Mutating an antibody against an ASCH domain-containing protein

An arginine stood out on one helix of the target, an ASCH domain-containing protein from unclassified Candidatus Bathyarchaeota. Both chains of the starting antibody Fv reached toward it, and nearby lay several lysines and a patch of hydrophobic side chains.

Target sequence: MLESWLNTMKVKQLNFKKEYKHILQTGRKITTIRTKTDLKPGDIVELVAGGESCGYARVKSITRKRVSELNRKDAIRDGFKNIRELLKTLKKYYSNLTPESYVYIISFEKSSLKPNSQKRKRKTSICK

Starting antibody: VH: QVQLVQSGAEVKKPGSSVKVSCKASGGTFTDHDINWVRQAPGQGLEWMGGIDPFFLVTNYAQKFQGRVTITADKSTSTAYMELSSLRSEDTAVYYCARDRYDESSGTFSMDVWGQGTTVTVSS VL: QSVLTQPPSASGTPGQRVTISCSGSSSNIGSNSVNWYQQLPGTAPKLLIYDNNKRPSGVPDRFSGSKSGTSASLAISGLQSEDEADYYCAAENKDGDVEVFGGGIKLTVL

All structures and outcomes here were computed rather than measured, and real binding may differ. Residues are numbered sequentially along each chain, not by an antibody scheme.

The arginine, target R84, initially formed salt bridges with heavy-chain D33 and D99 and light-chain E92. In CDR-H2, heavy-chain F55 rested among target V67, L87, L90, K91, L97 and T98. Each step below mutated the best design so far, called the template, and was judged against it.

1. The first step combined heavy-chain D31W in CDR-H1 with F54I and L56M in CDR-H2. D31 had formed a salt bridge with target K91, F54 had leaned on the same lysine, and L56 had touched target P99. Predicted affinity following these mutations turned out far lower. The antibody could not be placed reliably on the target, so there were no new contacts to read. Removing both a charged and an aromatic partner of K91 may have been costly. The template was kept.

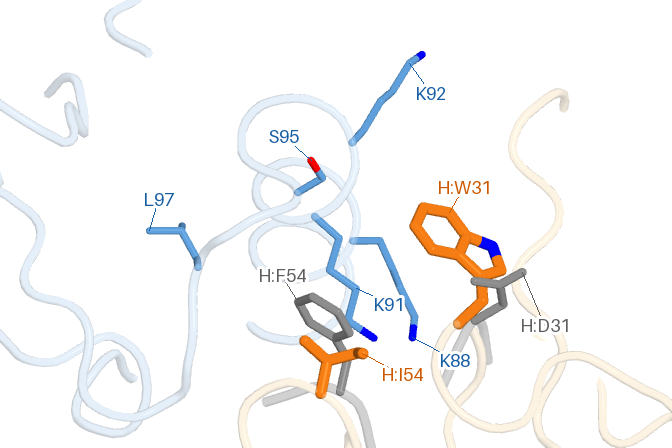
Heavy-chain D31W and F54I near target K88, K91 and K92, with old side chains in gray, new ones in orange and target residues in blue. These views use one predicted model apiece and draw its polar contacts as dashes; the text goes by what most predictions agree on, which may be fewer bonds.

2. Heavy-chain Y101F in CDR-H3 was paired with light-chain E92D in CDR-L3. Y101 had lain against target K88, while E92 had made a hydrogen bond to target N82 and a salt bridge to R84. In this variant, the modelled interaction with the target was weakened. Both new residues kept those contacts, and the backbone of light-chain S31 gained a hydrogen bond to target K81, so the contacts did not explain the loss. Neither mutation was retained.

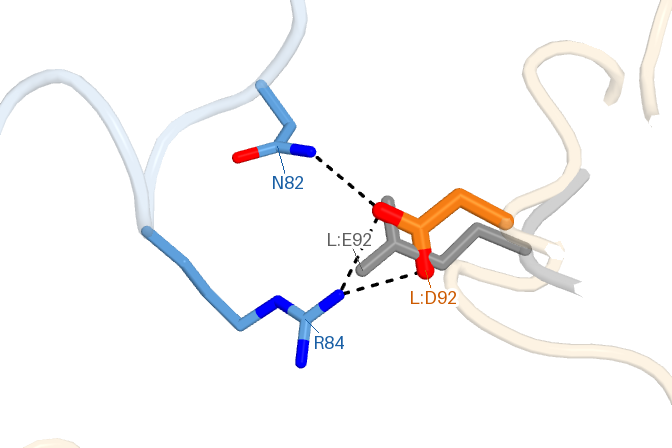
Light-chain E92D beside target N82 and R84.

3. Next came heavy-chain D33S in CDR-H1, with light-chain E92Q and E99D in CDR-L3. D33 had formed salt bridges with target R84 and K88, E92 had engaged target N82 and R84, and E99 had lacked a steady partner. All told, the variant was predicted to bind more strongly. S33 made no lasting contact, Q92 hydrogen-bonded to N82 and R84, and light-chain D99 grazed R84. New salt bridges joined heavy-chain D52 to target K91 and light-chain D97 to target R72, while heavy-chain T30 and D31 released K91 and heavy-chain F108 left K88. The gain may have come from this redistribution of charge pairs. The variant, with all three mutations, became the template.

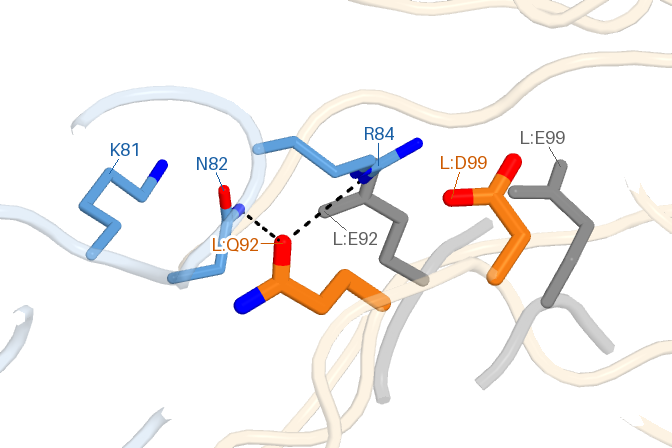
Light-chain E92Q and E99D with target K81, N82 and R84.

4. This step introduced heavy-chain F55Y and V57L in CDR-H2, plus light-chain D99K. F55 had nestled among target V67, L87, L90, K91 and L97, V57 had touched target S68, I83 and L87, and D99 had brushed target R84. The mutations greatly weakened predicted binding, and no dependable pose emerged. A hydroxyl may have been unwelcome among the leucines, the larger side chain at 57 may have been crowded, or the lysine may have repelled R84. The template stood.

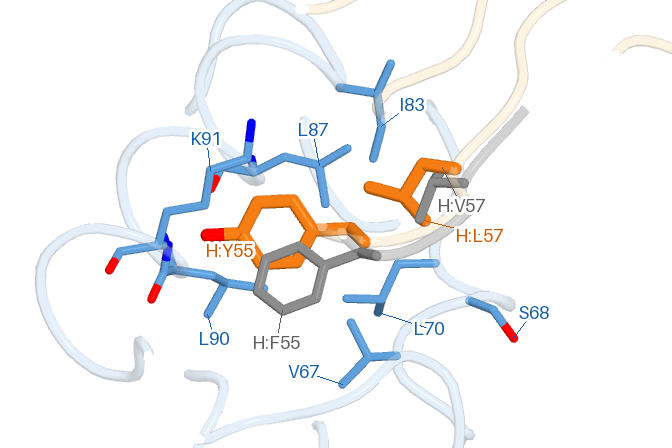
Heavy-chain F55Y and V57L, laid onto the template's pose, among target V67, I83, L87 and L90.

5. Heavy-chain F55D and L56F altered neighbors in CDR-H2. F55 had covered the hydrophobic patch around target L87, and L56 had rested on target P99. Computed affinity following the pair turned out far lower, with no trustworthy placement of the antibody. Burying a carboxylate among nonpolar side chains is expensive, which made F55D a plausible cause, although L56F was not tested alone. Both were discarded.

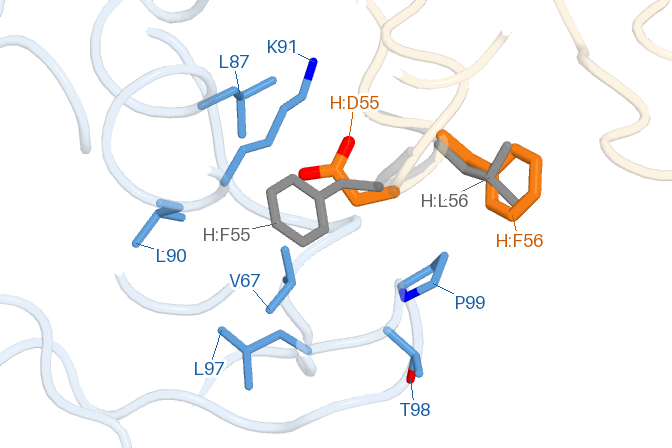
Heavy-chain F55D and L56F, laid onto the template's pose, near target L87, L90, L97 and P99.

6. Heavy-chain D99E in CDR-H3 accompanied light-chain D95N in CDR-L3. The heavy-chain aspartate had paired with target R84, and the light-chain one had only skimmed target R72. In this variant, the predicted interaction was about as strong as before. E99 kept the salt bridge and also lay against R84, while N95 made glancing contact with target R72, I76, K81 and N82. Either acid seemed able to reach the arginine. The template did not change.

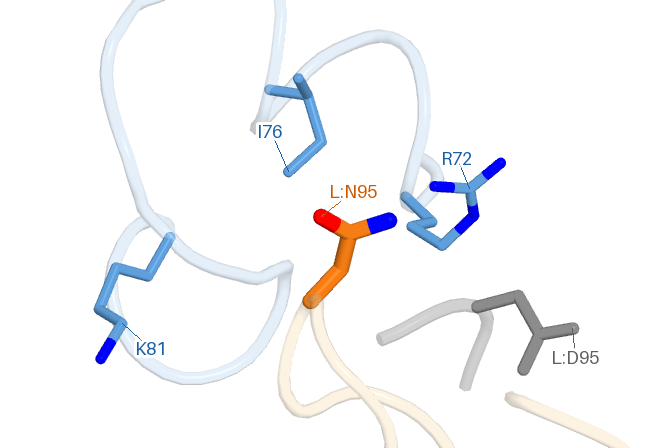
Light-chain D95N near target R72, I76 and K81, with the template laid onto the new pose.

7. Heavy-chain F55L and G106A were tried with light-chain D97A. F55 had occupied the hydrophobic patch, and G106, in CDR-H3, had just reached target E85. D97, in CDR-L3, had formed a salt bridge with target R72, touched N82, and hydrogen-bonded to the I83 backbone and, through its own backbone, to R84. Overall, the variant was expected to bind far more weakly. Its pose was too uncertain to interpret, but shrinking the aromatic side chain and removing a well-connected carboxylate could each have hurt. None of the mutations was kept.

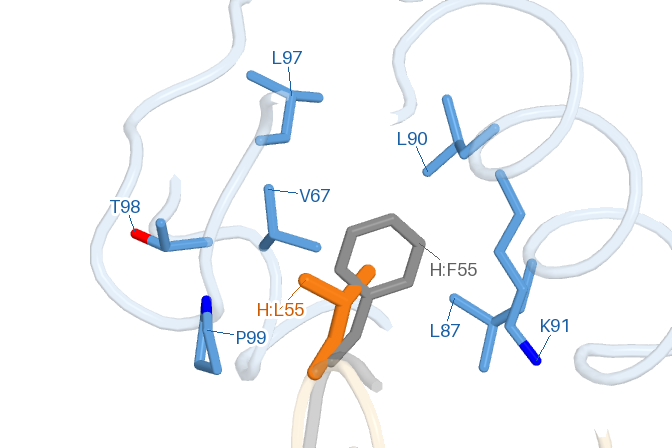
Heavy-chain F55L, laid onto the template's pose, among target V67, L87, L90 and L97.

8. Heavy-chain F54S was joined by light-chain Q92K and K94E in CDR-L3. F54 had lain along target K91, Q92 had hydrogen-bonded to target N82 and R84, and the K94 backbone had bonded to target R72. These mutations weakened binding in the model. S54 only grazed target K91 and P99, light-chain K92 found no steady partner, and E94 kept the backbone bond. Heavy-chain D52 lost its salt bridge to K91, light-chain D97 lost its bridge to R72, and heavy-chain F55 slipped off target L90. Serine was probably too small to replace the ring, and a lysine near R84 may have been repelled. The template was retained.

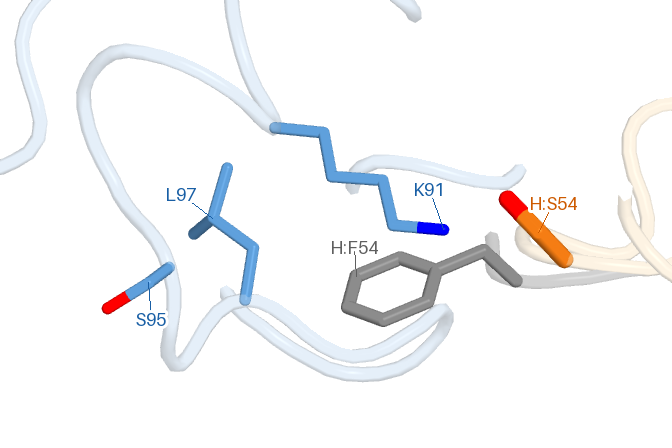
Heavy-chain F54S with target K91, S95 and L97.

9. Light-chain Q92L and K94N revisited CDR-L3, where Q92 had bonded to target N82 and R84 and the K94 backbone to target R72. Predicted affinity following these mutations turned out essentially unchanged. L92 rested against N82 without hydrogen bonds, and N94 preserved the backbone bond, which needs no particular side chain. The glutamine's hydrogen bonds therefore appeared dispensable. The pair was not carried forward.

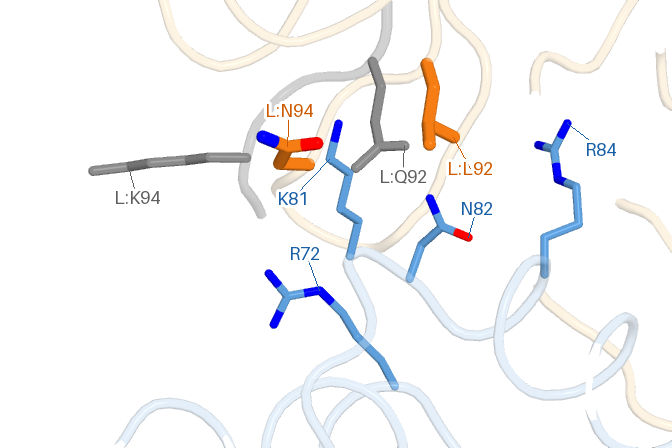
Light-chain Q92L and K94N with target R72, K81, N82 and R84.

10. Light-chain Q92L was then paired with N93R in the same loop. Q92 had engaged target N82 and R84, whereas N93 had made no consistent contact. In this variant, the computed interaction was strengthened. L92 again lay against N82, R93 had no steady target partner, and light-chain D97 lost its salt bridge to target R72, so the contacts offered no explanation. Comparison with step 9 hinted at an indirect effect of R93, perhaps on loop shape, but those variants also differed at position 94. Both mutations entered the template.

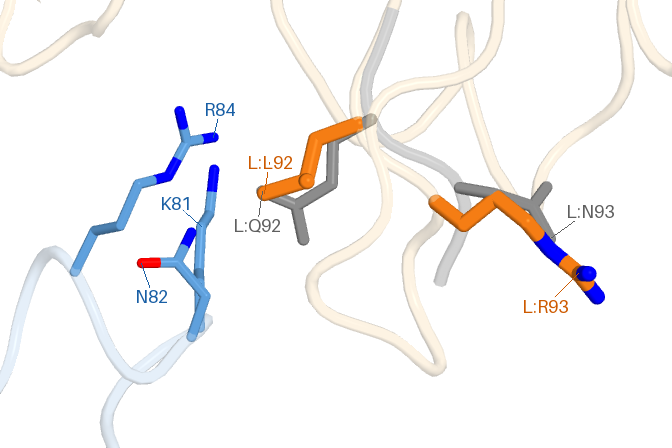
Light-chain Q92L and N93R with target K81, N82 and R84.

11. Heavy-chain F54Y, V57Y and F108Y placed tyrosines in CDR-H2 and CDR-H3. F54 had touched target K91, V57 had met target S68, I83 and L87, and F108 had covered target R84 and E85. Taken together, the changes gave a variant predicted to bind far more weakly. No reliable pose was found. V57Y added the most bulk and may have crowded the helix, though the hydroxyls at the other positions could also have interfered. The template stayed as it was.

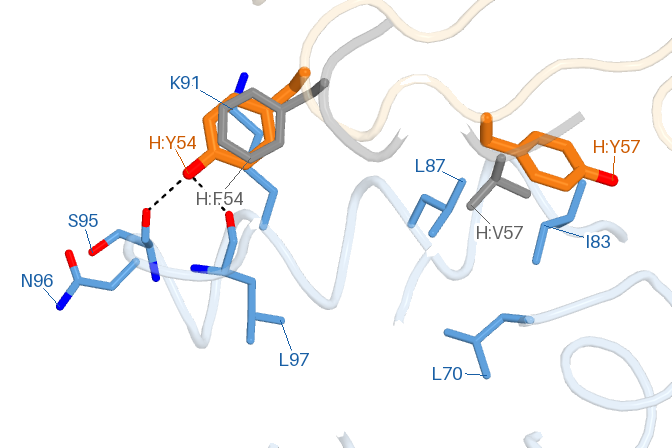
Heavy-chain V57Y and F54Y near target I83, L87, K91 and L97.

12. This step made heavy-chain F55N, L56Y and F108D. F55 had sat in the hydrophobic patch, L56 on target P99, and F108 against target R84 and E85. The mutations sharply weakened modelled binding, and the antibody adopted a different pose. N55 bonded to the target L70 backbone and touched I83, Y56 had no steady contact, and D108 formed salt bridges with target R72 and K73 while touching I76. Losing both phenylalanines probably removed support for the original orientation. The variant was set aside.

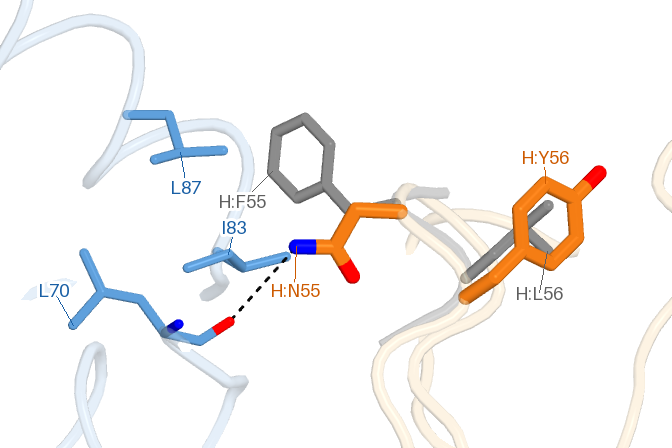
Heavy-chain F55N and L56Y near target L70, I83 and L87, with the template laid onto the new pose.

13. Heavy-chain Y101K and E103Q changed CDR-H3. Y101 had rested on target K88, while E103, originally paired with target K92, had no steady contact in this template. Expected affinity following the mutations turned out higher. K101 made no lasting contact, but the Q103 backbone hydrogen-bonded to K88, and heavy-chain S105 settled against target E85. Light-chain D97 regained its salt bridge to target R72 while leaving N82, and light-chain D99 lost a bridge to target R84. Since the gains involved backbone and unmutated residues, the loop may have reseated itself. This variant became the template.

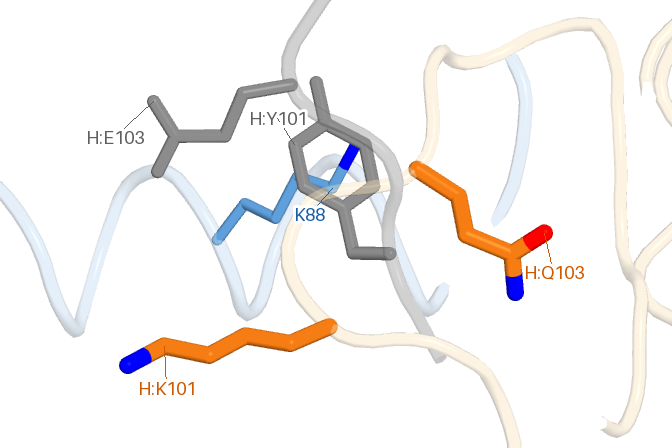
Heavy-chain E103Q and Y101K near target K88, with the template laid onto the new pose.

14. Heavy-chain Q103Y and S105T followed in the same loop. The Q103 backbone had bonded to target K88, and S105 had touched target E85. In this variant, the predicted interaction was weakened. Y103 kept the backbone bond and also leaned on K88, but T105 lost steady contact, and the salt bridge between light-chain D97 and target R72 disappeared. The bulkier residues may have disturbed the loop's fit. Neither was adopted.

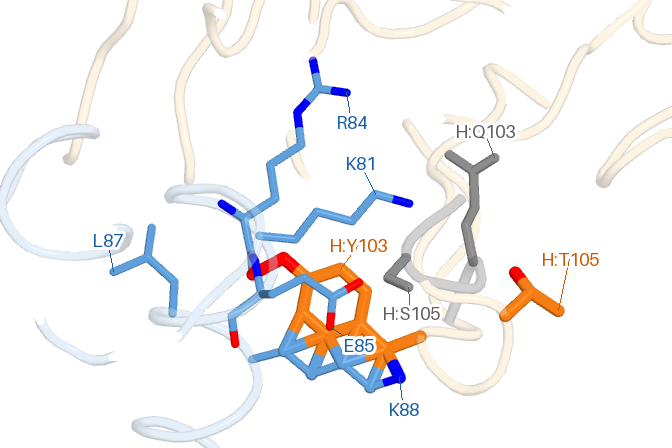
Heavy-chain Q103Y and S105T with target R84, E85 and K88.

The best design was the template from step 13, predicted to bind far more strongly than the start and with a confidently modelled interface. It carried heavy-chain D33S, Y101K and E103Q and light-chain E92L, N93R and E99D.

Final antibody: VH: QVQLVQSGAEVKKPGSSVKVSCKASGGTFTDHSINWVRQAPGQGLEWMGGIDPFFLVTNYAQKFQGRVTITADKSTSTAYMELSSLRSEDTAVYYCARDRKDQSSGTFSMDVWGQGTTVTVSS VL: QSVLTQPPSASGTPGQRVTISCSGSSSNIGSNSVNWYQQLPGTAPKLLIYDNNKRPSGVPDRFSGSKSGTSASLAISGLQSEDEADYYCAALRKDGDVDVFGGGIKLTVL

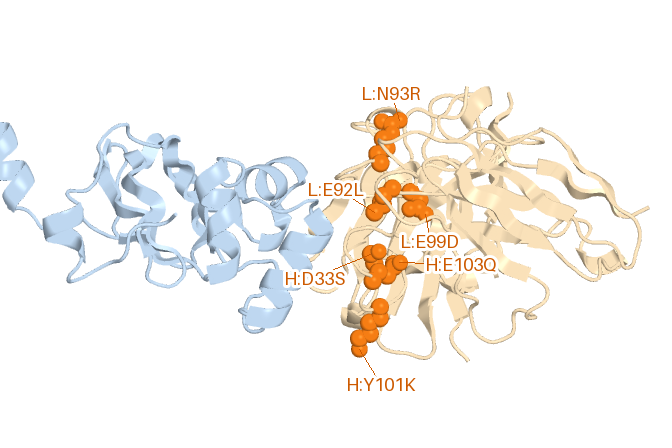
The whole final complex, with the target in pale blue, the antibody in pale orange and side chains that differ from the start as orange spheres.

For this target, the predictions favored a hydrophobic CDR-H2. Heavy-chain F55 filled the patch formed by target V67, L87, L90 and L97, flanked by heavy-chain F54 on target K91, L56 on target P99 and the compact V57 against target I83 and L87. Heavy-chain F108 offered another aromatic face to target R84. Acids were favored at particular positions, with heavy-chain D52 pairing with target K91 and light-chain D97 with target R72. Backbone hydrogen bonds from heavy-chain Q103 and light-chain D95 and G96 reached target K88, R72 and N82, respectively, and the small heavy-chain S105 lay against target E85.

Although the site was rich in positive charge, the preferred designs had neutral residues in place of acids at heavy-chain 33 and 103 and light-chain 92. The predictions argued against lysine at light-chain 92 or 99, near target R84, and against replacing heavy-chain F54, F55, L56, V57 or F108 or light-chain D97. Every variant that did so had weaker predicted binding, though each carried other mutations that may have shared the blame.